The target was a MerR-family regulatory protein from Cyanobacteriota, possibly just one domain of it, and the binder was a 114-residue nanobody.

Target sequence: MLKIGEAAAKSGLPVKTIRYYDDIGLLAPTVERSQSGYRLFLPQVVDRLAFIKRAQSLGLSLEEVKEILAVHDRGVLPCETVKGQIQDKIAQITEQIEQLNTLRTELQSVLSQWQEPAPEFVETTICPNLEAKRSF

Starting nanobody: QVQLVESGGGLVQAEGSLRLSCLVSGDIDDLDEVGWYRQAPGKQREFVARIDDLGRTWYADSVRGRFTISKDNSKKTLYLQMGSLQPEDTAVYYCRLDDYYDYWGQGTQVTVSS

Backbone model:
């Protein structure tokens, strides 16, 4: 059994992070409380923490990670759950890329049409190059 | 640095009550996991009570039902309400932060007379 400081050292995670994961139920099958209330961890917690770190690095939320671990804790490989979550994340990222590409194209268009306005236009516009009615 | 200062000890008659306080000061964000220990003359230091960051509590069997641990994070203060005191509760009482950091107070004497 590991104390929380040993689990932190072996996982590379801060003690407060490990407490938080236990508080929200991510570590439940690998954690006990001693008679004096200290957390004691099975050695398997190190691999479990590594999995949580990896899943989060891929953009999965802690709620999504909890769902994966719940399937695993029932004795079932959670690969279909993980696959579905990854597919959803890829779709979300793909949509964001498309939106950013559209924005980049709009900015390039503004620059391709860029003109130097006469200084007196300050009296009638903020920046003619960005305004809907372009007057130069 | 972190400092722990116990107070509230003293002499009390058997069946009496005391409330111990532990003020925590220094470079600490909150009282995540904290507890009370005691040491009677010639004995090893023993666990009394602990409270965690979710408010869950643990008690030694010898004090369960008689003592109540609590904390106030806004005041950085740990409390021990001791009721139905007996002569065997006579000891120096220490507060302690998390086992990981190994911070202890200087202790406060509780003496229960028969």
């Amino acid at each position: 059994m590991l104390k929380i400081g040993e689990a932190a050292a072996k996982s590379g995670l801060p003690v407060k992070t490990i407490r938080y994961y236990d508080d929200i139920g991510l570590l439940a099958p690998t954690v006990e409380r001693s008679q004096s209330g200290y957390r004691l961890f099975l050695p398997q917690v190190v691999d479990r923490l590594a999995f949580i770190k990896r899943a989060q690095s891929l953009g999965l939320s802690l709620e999504e990670v909890k769902e994966i671990l719940a399937v695993h804790d029932r004795g079932v490989l959670p690969c279909e759950t993980v696959k579905g979550q990854i597919q959803d994340k890829i779709a979300q990222i793909t949509e964001q890329i498309e939106q950013l590409n559209t924005l980049r194209t709009e900015l390039q268009s503004v620059l391709s049409q860029w003109q130097e306005p006469a200084p007196e236009f300050v009296e009638t516009t903020i920046c003619p190059n960005l305004e809907a009615k372009r007057s130069f | 640095q972190v400092q722990l200062v116990e107070s509230g000890g003293g002499l009390v008659q058997a069946e009496g009550s005391l409330r111990l306080s532990c003020l925590v000061s220094g470079d600490i964000d909150d009282l995540d996991e904290v507890g009370w220990y005691r040491q009677a003359p010639g004995k090893q230091r023993e666990f009394v009570a602990r409270i965690d960051d979710l408010g869950r509590t643990w008690y030694a069997d010898s004090v369960r039902g008689r003592f109540t641990i609590s904390k106030d994070n806004s005041k950085k203060t740990l409390y021990l309400q001791m009721g139905s005191l007996q002569p065997e509760d006579t000891a120096v009482y220490y507060c302690r932060l998390d086992d990981y950091y190994d911070y202890w107070g200087q202790g406060t004497q509780v003496t229960v007379s028969s």

The site on the target spanned helical residues, including A8, A9, V15, K16, R19 and D23, and a strand-and-loop stretch from R33 to R39. Nanobody positions are numbered sequentially along the chain, not by an antibody scheme. All structures and binding changes here were computed, not measured. Each round applied one or more swaps to the incumbent, the best design so far.

## Round 1: W58→F

The nanobody's W58, in CDR2, lay against target R33, S36 and G37. Per the predictions, W58→F appeared to compromise binding. The variant had no reliable pose. Phenylalanine is still aromatic, so the broader face of tryptophan was probably what suited this stretch.

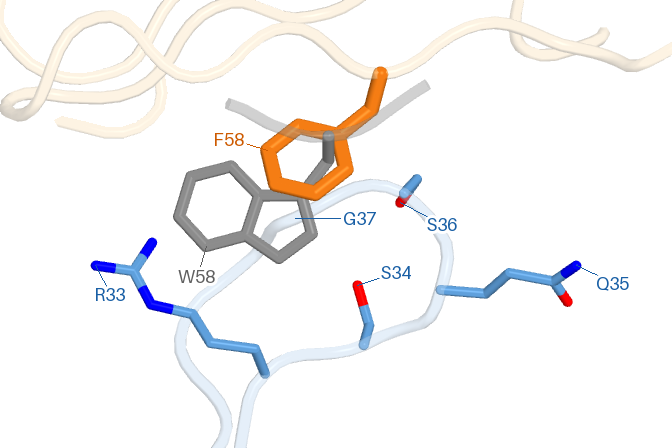
W58→F beside target R33 to G37, with the old side chain gray, the new one orange and target residues blue. Dashes in these pictures mark polar contacts in a single prediction; the discussion ignores those that don't recur across predictions.

## Round 2: L54→R/W58→F/Y101→D

In CDR2, L54 touched target D23 and W58 covered R33, S36 and G37, while Y101 in CDR3 had no steady contact. With these swaps introduced, predicted affinity fell. No convincing complex emerged. W58→F had already hurt alone, so this said little about the other two.

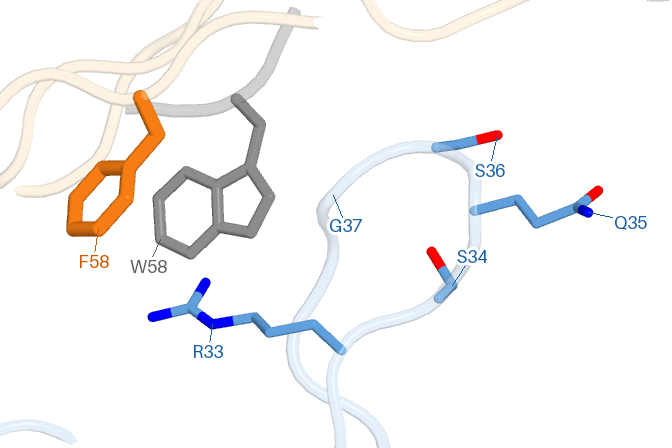
W58→F with target R33, S36 and G37.

## Round 3: D53→E

D53 in CDR2 formed a salt bridge with target R39 while sitting near the like-charged D23. It seemed that D53→E left modelled affinity higher, and it became the incumbent. E53 kept both relationships and also rested against target R19. The extra methylene likely supplied reach without sacrificing the charge.

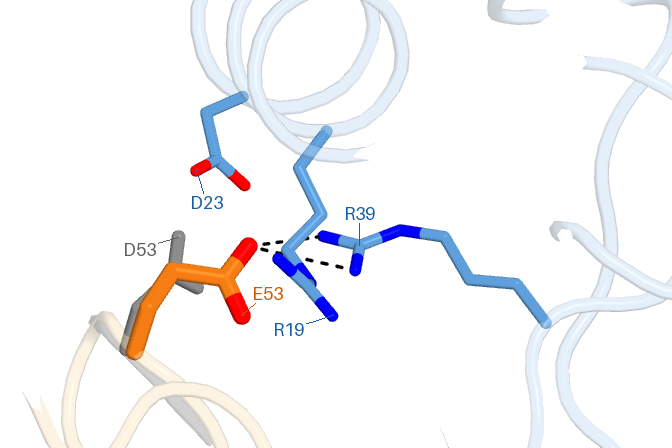
D53→E among target R19, D23 and R39.

## Round 4: R50→Y

R50 in CDR2 packed against target G37 and Y38 and hydrogen-bonded to the G37 backbone. By the model's account, R50→Y boosted binding, and it was carried forward.

Y50 lost that hydrogen bond but spread across S36, G37 and Y38. Elsewhere, the nanobody's D98 gained a backbone hydrogen bond to R19 and its Y100 reached A8, while its Y37 and R96 lost hydrogen bonds to Y38, and R96 ended up near target K3. A neutral ring plausibly suited this flat patch better than a cation did, given the target's nearby arginines.

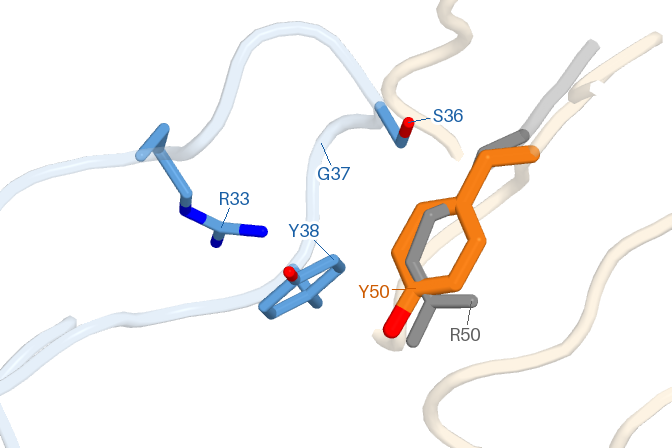
R50→Y with target R33, S36, G37 and Y38.

## Round 5: L54→T/W58→R/D98→I

L54 leaned on target D23, W58 lay over R33, S36 and G37, and D98 in CDR3 had its backbone bond to R19. With all three replaced, computed affinity fell sharply, and the model could not place the binder with confidence. W58→R was a natural suspect, trading a large ring for a positive charge beside R33, but it was never tested alone.

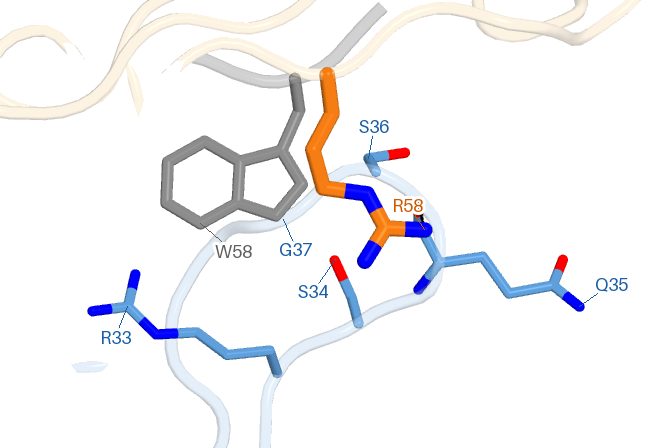
W58→R facing target R33, S36 and G37.

## Round 6: E53→D

E53 touched target R19 and paired with R39, close to D23. It seemed that E53→D left predicted affinity much lower. D53 kept the salt bridge but lost R19, and the nanobody's Y100 slipped off A9. This mirrored round 3 and suggested that length mattered here as well as charge.

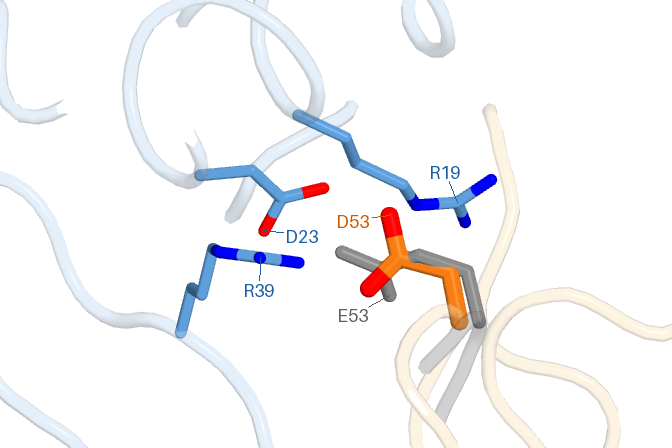
E53→D with target R19, D23 and R39.

## Round 7: D32→Y

D32 in CDR1 made salt bridges to target K16 and R19 and packed against the latter. Per the predictions, D32→Y weakened binding. Y32 touched both residues without pairing with their charges, and the neighbouring D30 lost its own bridge to K16. The bulky ring may have disturbed how CDR1 sat against the helix.

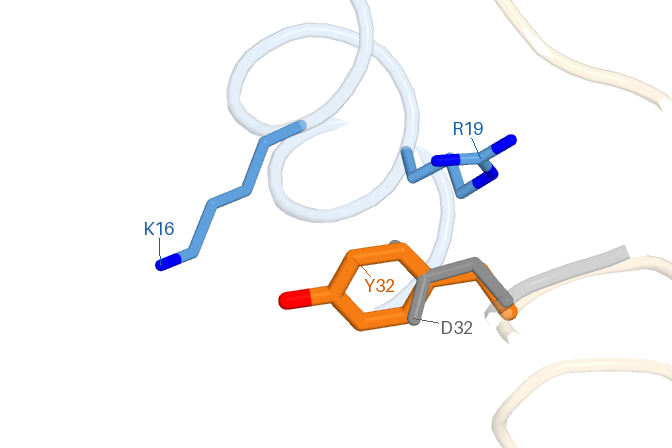
D32→Y next to target K16 and R19.

## Round 8: Y50→D/R56→Y/D98→S

Y50 covered target S36 to Y38, and D98 had its backbone bond to R19. R56 in CDR2 paired with D23, although it sat near the positive R33 and R39. With these swaps introduced, modelled affinity dropped steeply. No dependable pose remained. Losing the ring at 50 or the charge pair at 56 could have been responsible, but the effects could not be separated.

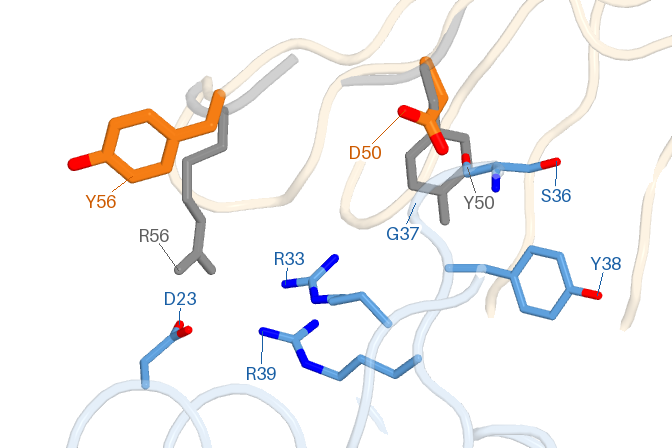
R56→Y and Y50→D, overlaid on the earlier design's pose, with target D23, R33 and S36 to R39.

## Round 9: D30→L

D30 in CDR1 had one contact, a salt bridge to target K16. It seemed that D30→L left expected affinity far lower, with no trustworthy placement on the target. One lost bridge hardly explained so large a change. Leucine may also have altered the loop's shape.

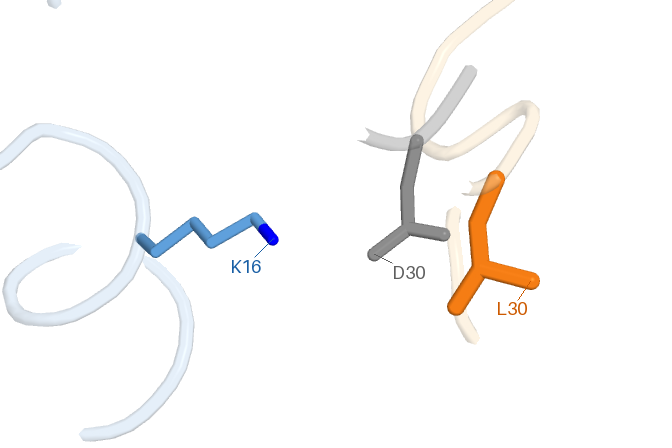
D30→L near target K16.

## Round 10: D32→S/R96→L/D98→V

D32 bridged to target K16 and R19. In CDR3, R96 sat near the like-charged K3, and D98 bonded to R19 through the backbone. By the model's account, the trio improved binding, and it became the incumbent.

S32 hydrogen-bonded to R19 and packed against it, V98 kept the backbone bond, and L96 made no steady contact. Removing the repulsion with K3 may have helped, though no single swap could be credited. The gain came even though positions 30 and 32 both lost their bridges to K16, so those were evidently dispensable here.

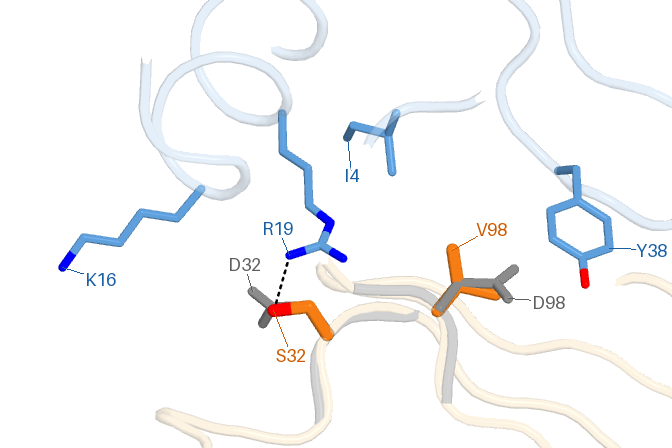
D32→S and D98→V with target I4, K16, R19 and Y38.

## Round 11: S32→D

S32 hydrogen-bonded to target R19 and rested against it. With S32→D introduced, predicted affinity held about steady, and the incumbent kept its serine. D32 regained its bridges to K16 and R19, and D30 its bridge to K16. Such pairs may barely repay the cost of shedding water. The tie suggested that the previous gain came from position 96, 98 or both.

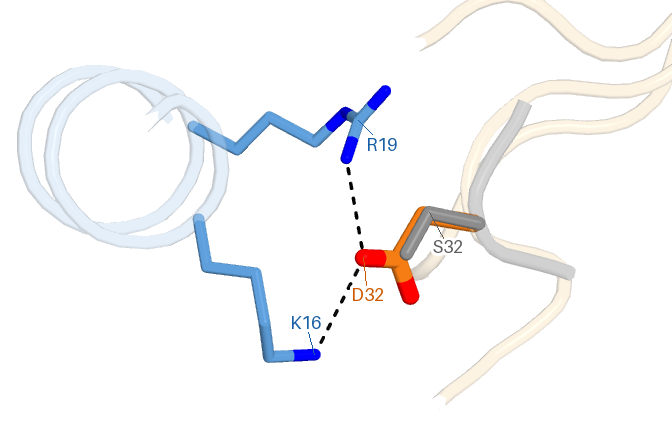
S32→D beside target K16 and R19.

## Round 12: L96→G

L96 had no consistent contact with the target. It seemed that L96→G left computed affinity much lower, and the binding pose became uncertain. Contacts did not explain this. Glycine may have loosened the base of CDR3, which both arginine and leucine had been able to support.

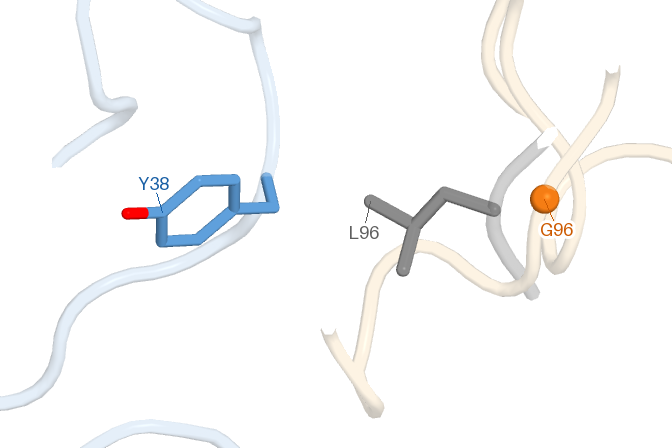
L96→G with target Y38.

## Round 13: E33→Y/D99→E/Y100→F

E33 in CDR1 formed salt bridges with target R19, R33 and R39. In CDR3, D99 paired with R19, and Y100 lay on A8, A9 and V15. Per the predictions, these swaps badly compromised binding. The model found no credible pose. E33→Y was the most drastic change, removing an acid shared by three arginines, but the other two may have contributed.

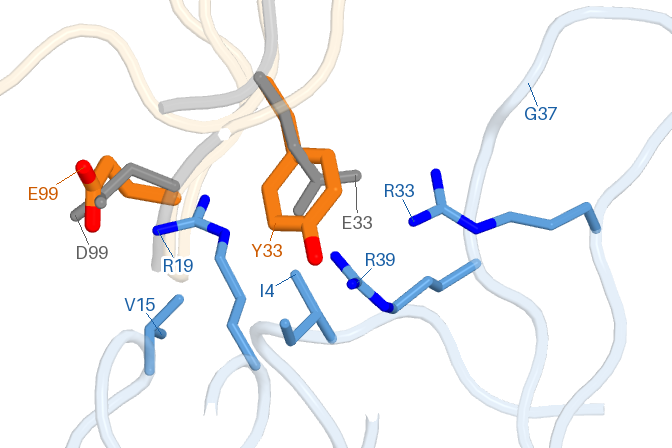
E33→Y and D99→E, overlaid on the earlier design's pose, with target V15, R19, R33 and R39.

## Round 14: E33→W

Here E33 was changed alone, from its place against target R19 and paired with all three arginines. With E33→W introduced, modelled affinity plunged, again without a reliable pose. Tryptophan can stack on arginine, but it probably could neither fit this spot nor offset the clustered positive charge. That strengthened the suspicion about E33→Y.

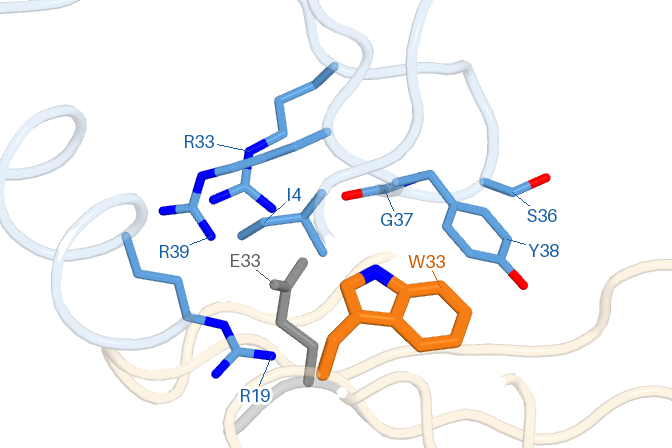
E33→W, overlaid on the earlier design's pose, among target R19, R33, Y38 and R39.

## Round 15: Y50→G/D99→E/Y100→H

Y50 covered target S36 to Y38, D99 paired with R19, and Y100 lay on A8, A9 and V15. It seemed that this set left predicted affinity far lower.

G50 only grazed S36, and H100 kept just A9. E99 still paired with R19, and the nanobody's D29 picked up a bridge to K16. Lost packing at the two tyrosine positions was the likeliest cause, though neither swap was isolated.

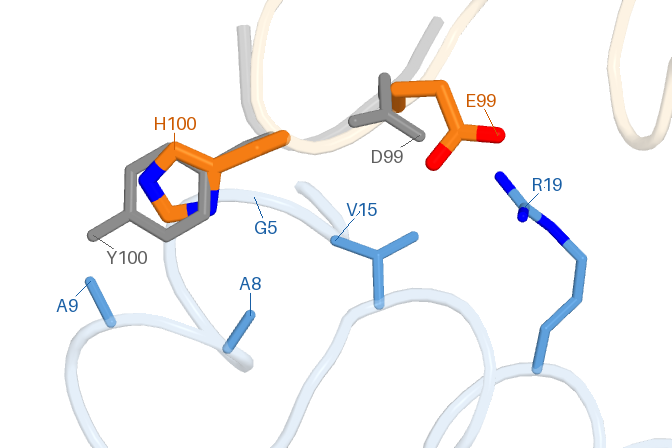
Y100→H and D99→E with target G5, A8, A9, V15 and R19.

## What the target wanted

The best design overall was the round 10 incumbent, carrying D32→S/R50→Y/D53→E/R96→L/D98→V. It was predicted to bind far better than the start, with a confidently modelled interface.

Final sequence: QVQLVESGGGLVQAEGSLRLSCLVSGDIDDLSEVGWYRQAPGKQREFVAYIDELGRTWYADSVRGRFTISKDNSKKTLYLQMGSLQPEDTAVYYCLLVDYYDYWGQGTQVTVSS

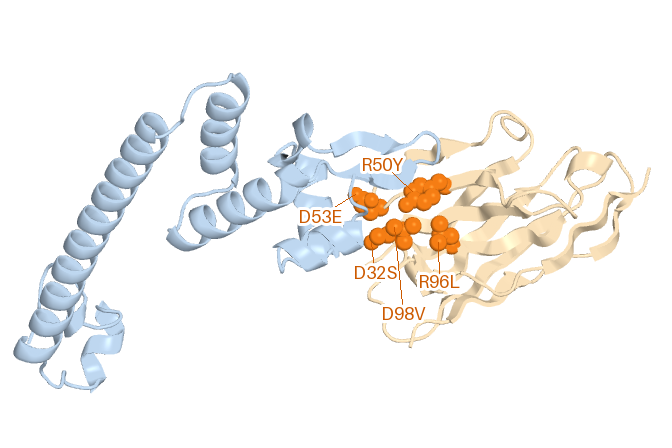
The whole final complex, with the target pale blue, the binder pale orange and side chains that differ from the start as orange spheres.

The predictions favored acids facing the target's R19, R33 and R39. The nanobody's E33 engaged all three, and position 53 did better with glutamate than with the shorter aspartate. D52 and D99 added bridges to R33 and R19, while R56 paired with target D23 and D102 with K3, though none of these four was tested alone.

They also favored broad aromatics, Y50 and W58, over the target's S36 to Y38 region, backed by the framework's F47. Y100 covered A8, A9 and V15, although the evidence for it came only from combined swaps. Position 32 accepted a small polar or acidic residue, and the uncharged pair L96 and V98 did better than the original arginine and aspartate.

The predictions argued against aromatics at 32 or 33, a smaller ring at 58, leucine at 30 and glycine at 96. Extra salt bridges to target K16 brought no clear predicted gain.